Nanobody mutants against an Ecp2 effector domain protein

Target, an Ecp2 effector protein domain-containing protein from Sordariomycetes: MKLSLSTAAGAIFLASQTSAFCFEPEPVKRICYNEAGATPQNISLKEITYVTGYLRFYGSQPGNPQFWSMPLPDADNCAEWQVTTKGSTWVMAKLIGDDAASVTFDDIANTIDGGANATPEKKAAALYGCDINGGQIGVKVNTTDPRYQQAQFKNGTYTNQGIIIKLVRNPGVRNTAVQDRTGCCWIG

Starting binder, a 118-residue nanobody (VHH): EVQLVESGGGLVQPGRSLTLSCAASGFTVDDDIMGWYRQAPGKQRELVAAIADDDIHYADSVKGRFTISRDNAKNSIYLQMNSLRPEDTALYYCAALVIEITSTELYWGQGTQVTVSS

Computed backbone of the complex, before any changes:
Amino acid sequence: MKLSLSTAAGAIFLASQTSAFCFEPEPVKRICYNEAGATPQNISLKEITYVTGYLRFYGSQPGNPQFWSMPLPDADNCAEWQVTTKGSTWVMAKLIGDDAASVTFDDIANTIDGGANATPEKKAAALYGCDINGGQIGVKVNTTDPRYQQAQFKNGTYTNQGIIIKLVRNPGVRNTAVQDRTGCCWIG
Amino acid sequence: EVQLVESGGGLVQPGRSLTLSCAASGFTVDDDIMGWYRQAPGKQRELVAAIADDDIHYADSVKGRFTISRDNAKNSIYLQMNSLRPEDTALYYCAALVIEITSTELYWGQGTQVTVSS
């Protein structure tokens, strides 16, 4: 995607959405998208495992960003930003607080799958435990991680709280198993 | 059942080139994260290059000189090493992070020695 300084032409993909997403802050508790009021996403457990492995790899490479960052006003509490994708599975992030937020890619991965060496019980309690339905949850921050002692957190530019992670179906991959008429996911 | 078989190492003079090959079996190279690591005597094993889908990463010390590539038909990855320097001398390992439904597993080849010396 290139930022067009000229006028937008054709179908415009905008980060900001004017749908129901903007009405209220979403909760940080886990919501699986097979719950009442939500729409199952028909995503893949193998793809979920891929994206968590990829996020840990990406964040560990010298020269790559160590943090997923959602600055204001760009994040604006309405837009869902794509963190990464694999096949039918999108990892999306949304800022739900009054402050810009930034978290490690490891914290995102651990939030999704319960940890690199998670027991089945920890995986079942994480987003992975929502199975093929997808879901959302607030990022579980490892507050003892020394990376959160960097200047951007110490000077108050970023908090490490207020990011929701969602596992949803890639809109470019047709969902042949479920007709989705309610839009993205959960309308709370 | 996962196997990684490296080849192409050897003794070469500075400024010369080598191509390392890694043939994979037991998984498909385009479905997983693949890479080359190296370990020089007395040093920690370090990432040299990695490929995940279309995303390629190089260590700063080799960027512009080394190229990782993937051949899905041969289920193999390669490392083209140009303008070799004595500091590139190391045991080079092929690695795969194999993605399963419930876990990821890291596999290593046996390594192939690259020695760059006058």
């Amino acid at each position: 995607m290139k930022l067009s300084l000229s006028t937008a032409a054709g179908a415009i993909f905008l980060a900001s959405q004017t749908s129901a997403f903007c009405f209220e802050p979403e909760p940080v508790k886990r919501i699986c998208y097979n719950e009442a009021g939500a729409t199952p996403q028909n995503i893949s457990l193998k793809e979920i495992t891929y994206v968590t492995g990829y996020l840990r790899f990406y964040g560990s490479q010298p020269g790559n960003p160590q943090f997923w960052s959602m600055p204001l006003p760009d994040a604006d509490n309405c837009a869902e930003w794509q963190v990464t994708t694999k096949g039918s599975t999108w990892v999306m992030a949304k800022l739900i607080g009054d402050d810009a937020a930034s978290v490690t890619f490891d914290d995102i991965a651990n939030t999704i799958d319960g940890g690199a060496n998670a027991t089945p019980e920890k995986k079942a309690a994480a987003l992975y435990g929502c199975d093929i339905n997808g879901g959302q949850i607030g990022v579980k921050v490892n507050t003892t991680d020394p990376r959160y002692q960097q200047a951007q957190f110490k000077n108050g530019t970023y908090t490490n709280q207020g990011i929701i992670i969602k596992l949803v179906r890639n809109p470019g991959v047709r969902n042949t198993a479920v007709q989705d008429r309610t839009g993205c996911c959960w309308i709370g | 059942e996962v196997q990684l078989v490296e080849s192409g190492g050897g003794l070469v003079q500075p400024g010369r080139s080598l191509t390392l090959s890694c043939a994979a079996s037991g998984f498909t190279v385009d479905d997983d994260i693949m890479g080359w690591y190296r370990q020089a005597p007395g040093k920690q094993r370090e990432l040299v290059a990695a490929i995940a889908d279309d995303d390629i990463h190089y260590a700063d010390s080799v960027k512009g000189r080394f190229t990782i590539s993937r051949d899905n038909a041969k289920n193999s990855i390669y490392l083209q090493m140009n303008s070799l320097r004595p500091e590139d001398t190391a045991l080079y390992y092929c690695a795969a992070l194999v993605i399963e439904i419930t876990s990821t597993e890291l596999y290593w080849g046996q390594g192939t020695q690259v020695t760059v010396s006058s």

The site centred on a helical stretch of the target presenting L45, K46, T49, Y50, G53, Y54, F57 and Y58. It also took in the target's helical K123 and Y128, strand residue K86, and loop residues Q61 and N64. Numbering was sequential along each chain and followed no antibody scheme. All structures and binding outcomes here were computed, and none was measured. Each mutant was made from the best design at that point, called the parent, and compared with it.

Mutant 1. With D30E/T102D, binding to the target was predicted to be far better. In CDR1, D30 had grazed target K86, whereas E30 made no lasting contact. In CDR3, D102 kept the backbone hydrogen bond that T102 had made to target K123. A carboxylate near that lysine may have added electrostatic attraction, but neither mutation was tested alone, so the gain belonged to the pair. Both were carried forward.

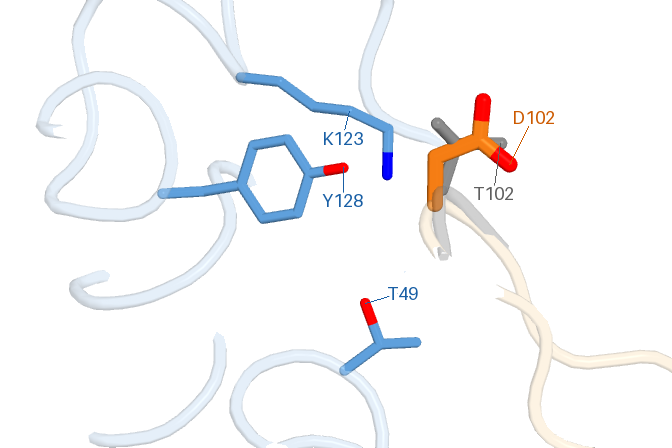
T102D beside target T49, K123 and Y128, with the old side chain in gray, the new one in orange and target residues in blue. Each close-up shows one of several predicted models, with close polar atoms joined by dashes; the text counts only contacts that most of the models share.

Mutant 2. D31S, compared with the parent, was predicted to reduce affinity. Both aspartate and serine at this CDR1 position only brushed target Y50 and K86, so the contacts did not explain the loss. Removing a negative charge near the lysine was one possible cause. D31 was retained.

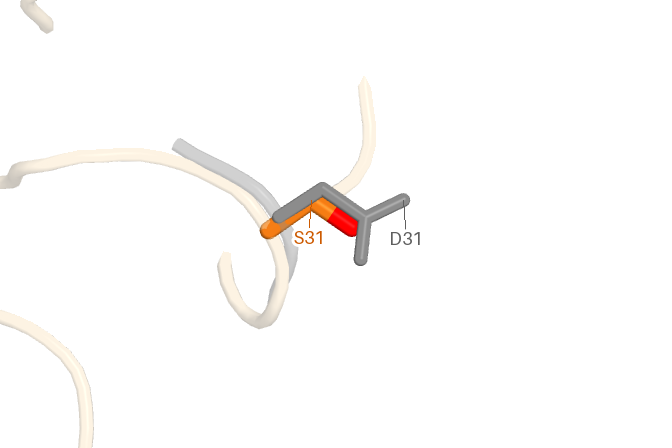
D31S, with no target residue near enough to be drawn.

Mutant 3. Under D55W, the modelled interaction was strongly disfavoured. D55 in CDR2 had hydrogen-bonded to target Y54, and the tryptophan instead lay against target Y54 and F57. Binder A52 lost its packing against target Y54, and binder D53 lost its salt bridge to target K86. The bulky indole appeared to gain aromatic contact at the expense of the rest of the loop. The parent stood.

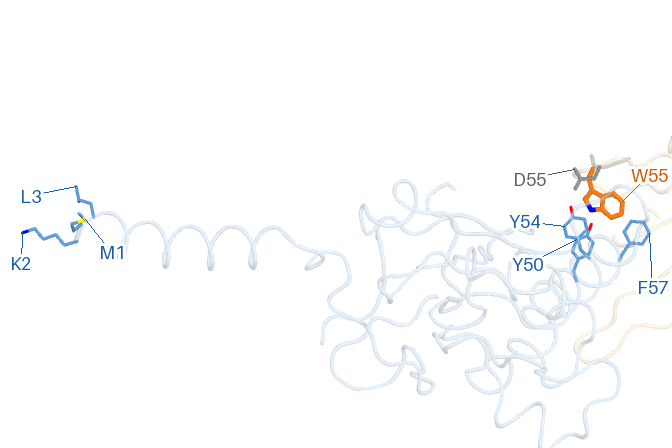
D55W with target Y50, Y54 and F57 and the target's N-terminal M1, K2 and L3.

Mutant 4. When E100N was made, binding was predicted to be better. This CDR3 residue stayed at the fringe of target K46 and T49 before and after, so no new contact accounted for the gain. The nearby lysine had apparently not been enough to make glutamate the better choice. N100 was carried forward.

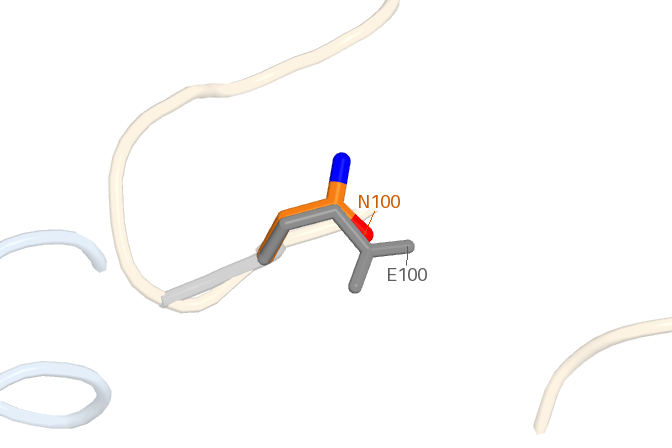
E100N, with no target residue within drawing range.

Mutant 5. H57Y was predicted to leave affinity close to the parent's. H57 in CDR2 had rested against target F57 and Y58 and hydrogen-bonded to target N64, while the tyrosine merely skimmed N64. Losing those contacts at no clear cost suggested that the histidine had contributed little on balance. The mutation was not adopted.

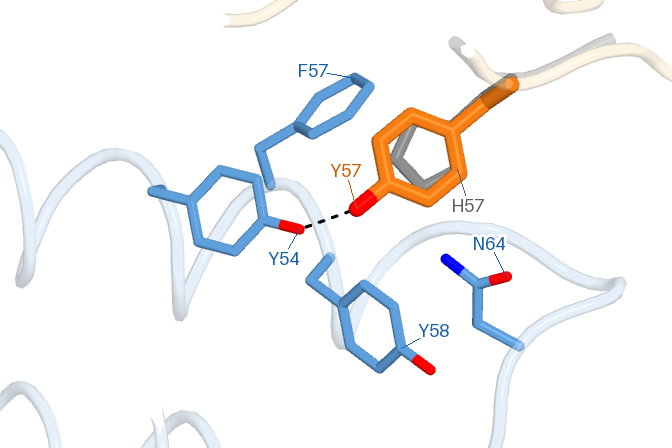
Binder H57Y beside target Y54, F57, Y58 and N64.

Mutant 6. In the H57K variant, the computed interaction was disfavoured. The lysine kept the hydrogen bond to target N64 but packed against target W186 in place of F57 and Y58. Target F57 gained contact with binder I33 and lost it with binder framework residue L47. A charged amine may have been poorly suited to this aromatic patch. The parent was unchanged.

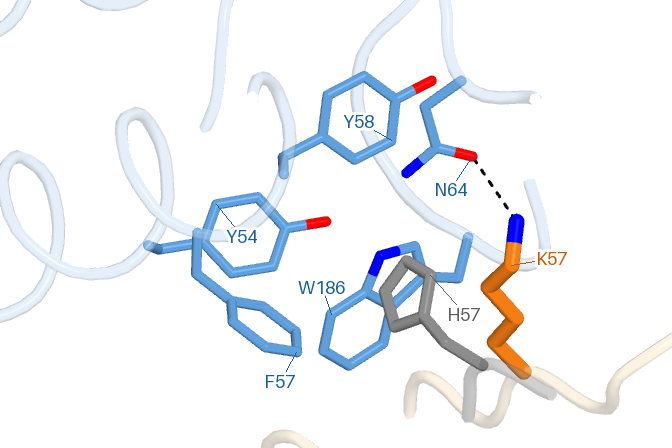
Binder H57K with target Y54, F57, Y58, N64 and W186.

Mutant 7. With I101L/D102L in CDR3, binding was expected to be far poorer. L101 kept the isoleucine's packing against target L45 and its backbone hydrogen bonds to target T49 and Y128, and also reached target K46. L102 leaned on target Y128, and the backbone bond from D102 to target K123 was gone. The added nonpolar contact seemed not to repay the lost polar one, though the two mutations could not be separated here. Neither was kept.

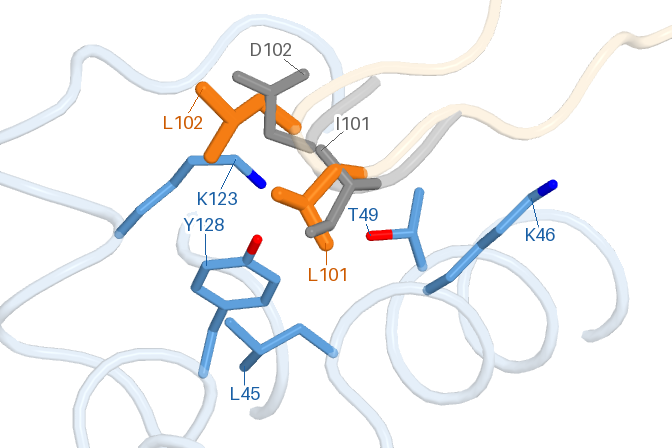
I101L/D102L among target L45, K46, T49, K123 and Y128.

Mutant 8. Relative to the parent, I101E was predicted to lower affinity. Like the isoleucine, the glutamate lay against target L45 and made backbone hydrogen bonds to target T49 and Y128. With the contacts unchanged, a plausible cost was stripping water from a carboxylate beside a leucine. I101 stayed.

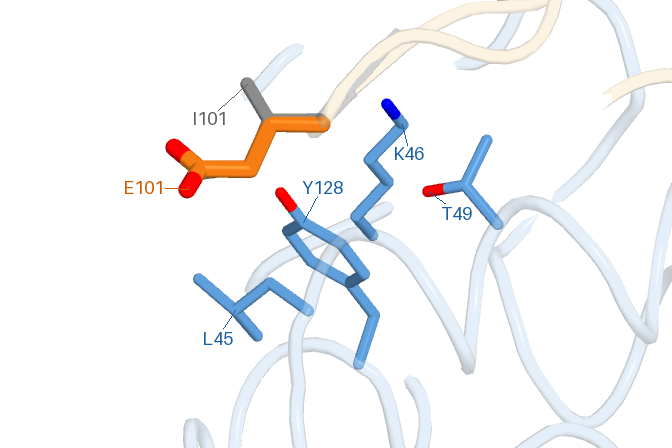
I101E next to target L45, K46, T49 and Y128.

Mutant 9. Under H57M, interaction with the target was predicted to be favoured. The methionine kept the histidine's packing against target F57 but gave up target Y58 and the hydrogen bond to target N64. Binder I33 also came into contact with target F57, although it had done so with lysine too. A flexible, uncharged side chain probably fitted the phenyl ring better than histidine, tyrosine or lysine had. M57 was carried forward.

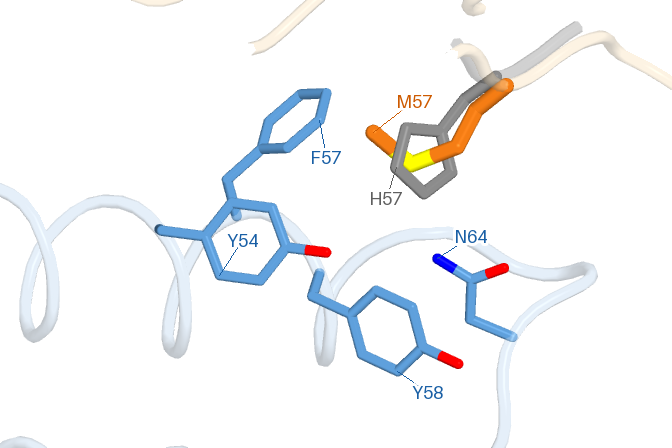
Binder H57M alongside target Y54, F57, Y58 and N64.

Mutant 10. When D102L was made alone, predicted binding was poorer. This time the leucine kept the backbone hydrogen bond to target K123 while adding contact with target Y128, and binder D53 no longer packed against target K86. A loss with the backbone bond intact suggested that the aspartate side chain itself mattered, perhaps through its charge. D102 was retained.

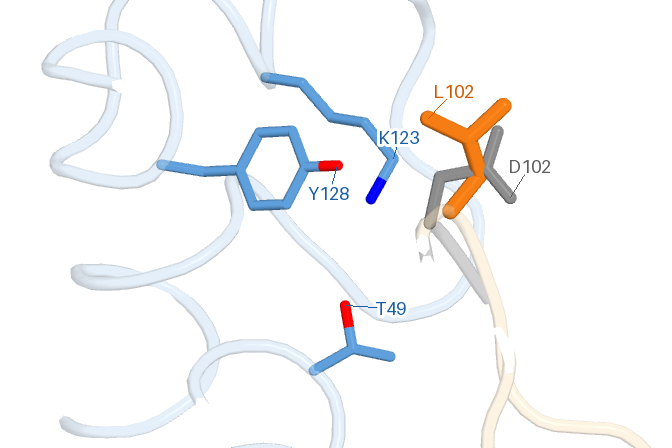
D102L near target T49, K123 and Y128.

Mutant 11. I33L was predicted to reduce affinity sharply from the parent's. I33 in CDR1 had spanned target Y50, Y54 and F57, and the leucine reached only Y54. Binder M57 picked up target Y58, while binder D53 lost its packing against target K86. Since leucine and isoleucine are the same size, the position of the branch probably determined the fit among the three rings. The parent stood.

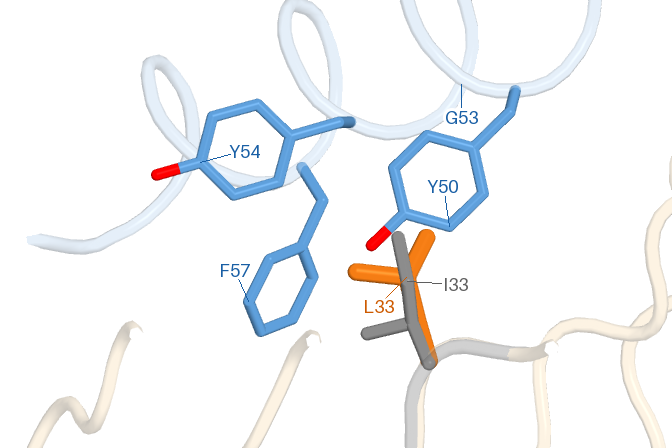
I33L facing target Y50, G53, Y54 and F57.

Mutant 12. In the I99M variant, the modelled interaction was disfavoured. Both side chains at this CDR3 position sat against target T49 and Y50. Binder N100 gained a backbone hydrogen bond to target T49, and binder D53 stopped packing against target K86. These shifts gave no clear explanation, but a long, flexible chain may have fitted less snugly than a compact, branched one. I99 stayed.

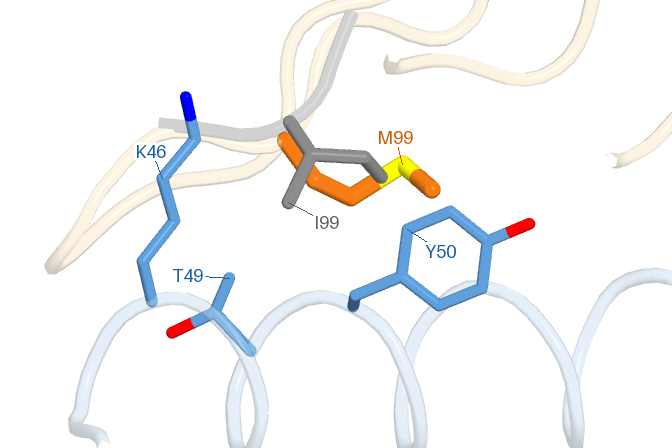
I99M with target K46, T49 and Y50.

Mutant 13. With I101Q, binding was expected to be comparable. The glutamine preserved the contact with target L45 and the backbone hydrogen bonds to target T49 and Y128. As glutamine is nearly the shape of glutamate, this pointed to charge as the likely problem in I101E, with polarity itself tolerated. The mutation was not adopted.

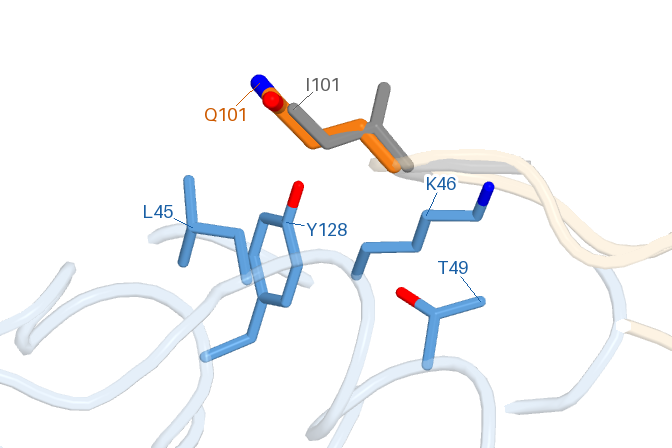
I101Q beside target L45, K46, T49 and Y128.

Mutant 14. I33F, compared with the parent, was predicted to weaken affinity greatly. The isoleucine had nestled against target Y50, Y54 and F57, but the mutant could not be placed reliably on the target, so its contacts could not be read. As with leucine, a shape mismatch was plausible, here compounded by extra bulk. I33 was retained.

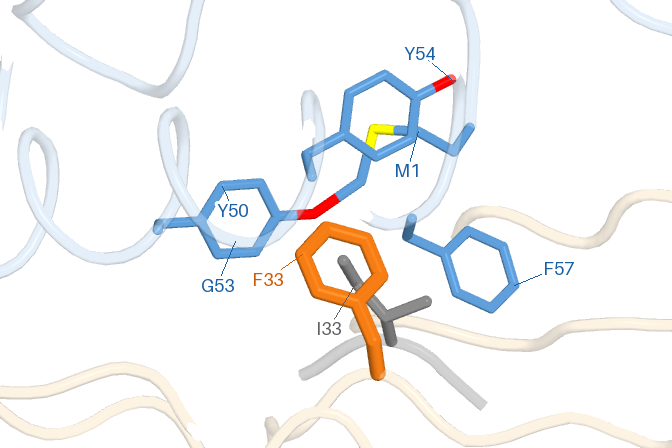
I33F with target M1, Y50, G53, Y54 and F57.

Mutant 15. Under A50W/I101S, the computed interaction was strongly disfavoured. A50 in CDR2 had touched only target F57, whereas the tryptophan spread over target Y54, F57, Y58 and Q61. S101 kept both backbone hydrogen bonds but traded target L45 for K46. Binder M57 lost its packing against target F57, as did binder D53 against target K86. Crowding by the indole, the shorter side chain at 101, or both could have been responsible. Neither was kept.

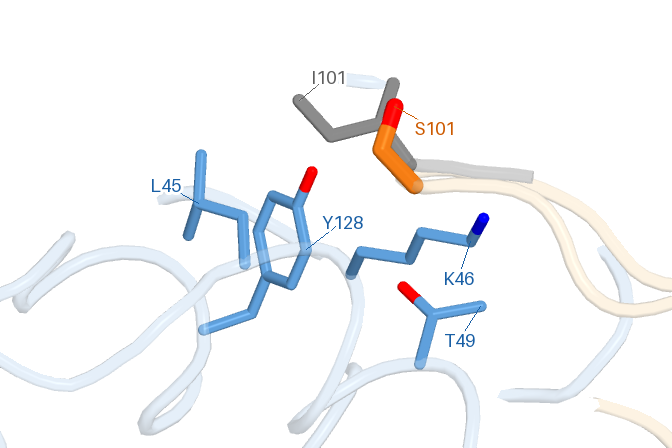
I101S among target L45, K46, T49 and Y128.

Mutant 16. When I99V was made, predicted binding was about the same. Valine, β-branched like isoleucine but one carbon smaller, still lay against target T49 and Y50. Binder D53 again lost its packing against target K86, which suggested that this contact alone had not caused the earlier losses. The parent was unchanged.

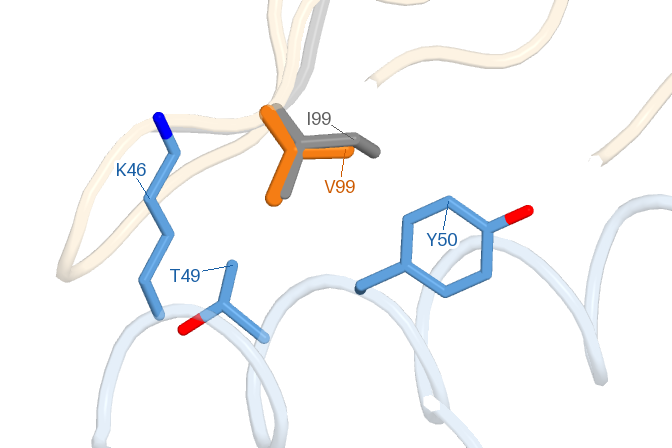
I99V next to target K46, T49 and Y50.

Mutant 17. N100G was predicted to preserve the parent's affinity. Glycine, like asparagine, made only glancing contact with target K46 and T49. The amide therefore seemed dispensable, and the gain from E100N had more likely come from removing the glutamate. N100 stayed.

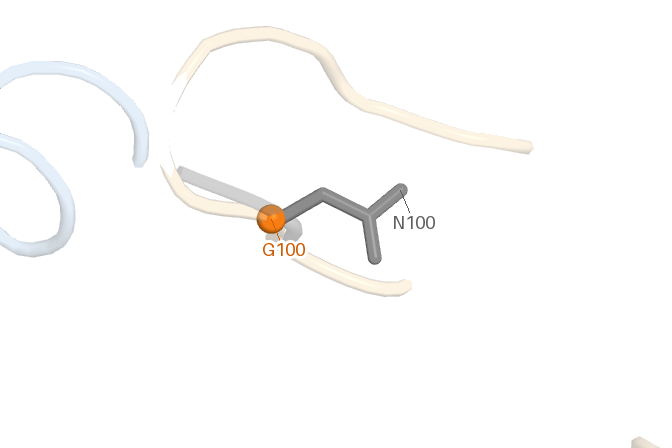
N100G, with no target residue close enough to appear.

Mutant 18. In the I99Y variant, the modelled interaction was heavily disfavoured. The tyrosine kept the isoleucine's contacts with target T49 and Y50 and extended to target G53. Taken with the methionine and valine results, this suggested that the helix surface suited a short, β-branched residue and accommodated a ring poorly. The mutation was dropped.

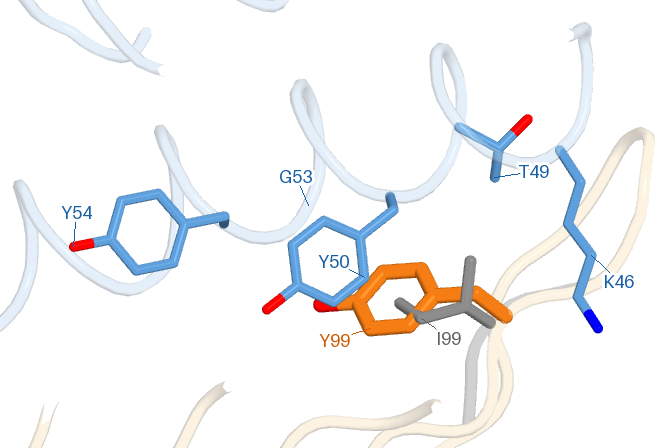
I99Y alongside target K46, T49, Y50, G53 and Y54.

The best design overall was mutant 9, carrying D30E/H57M/E100N/T102D. Its interface was modelled with confidence, and it was predicted to bind far better than the starting nanobody.

Final binder: EVQLVESGGGLVQPGRSLTLSCAASGFTVEDDIMGWYRQAPGKQRELVAAIADDDIMYADSVKGRFTISRDNAKNSIYLQMNSLRPEDTALYYCAALVINIDSTELYWGQGTQVTVSS

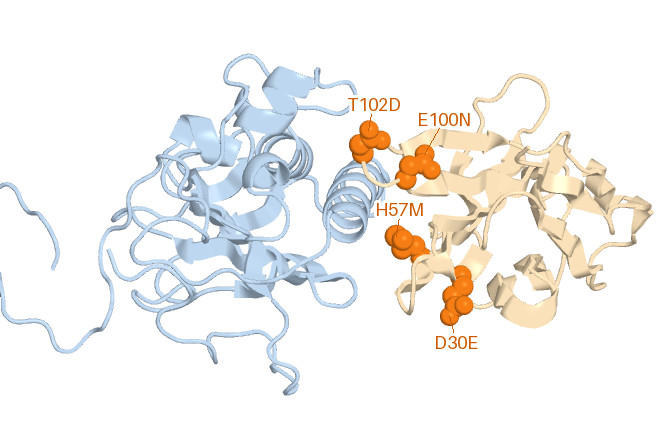
The whole final complex, with the target in pale blue, the binder in pale orange and the side chains that differ from the start as orange spheres.

Overall, the predictions favoured a binder that covered the target's helical face with nonpolar side chains of modest size. They preferred isoleucine at binder position 33, against target Y50, Y54 and F57, and isoleucine or valine at 99, against target T49 and Y50. Methionine was the best residue tried at binder position 57, where it joined binder L47 and A50 around target F57. Binder A52 against target Y54 and binder L97 against target G53 completed this surface, though neither was varied.

Around that core, the favoured designs kept polar contacts: binder D53 in a salt bridge with target K86, binder D55 hydrogen-bonded to target Y54, and the CDR3 backbone bonded to target T49, Y128 and K123. On the binder, the predictions favoured aspartate at 31 and 102, asparagine or glycine at 100, and isoleucine or glutamine at 101. They argued against glutamate at 100 or 101, lysine at 57, leucine at 33 or 102, and methionine at 99. Large aromatic residues at 33, 55 and 99 were strongly disfavoured, as was the double mutant with tryptophan at 50, so touching more of the target was a poor guide to predicted affinity.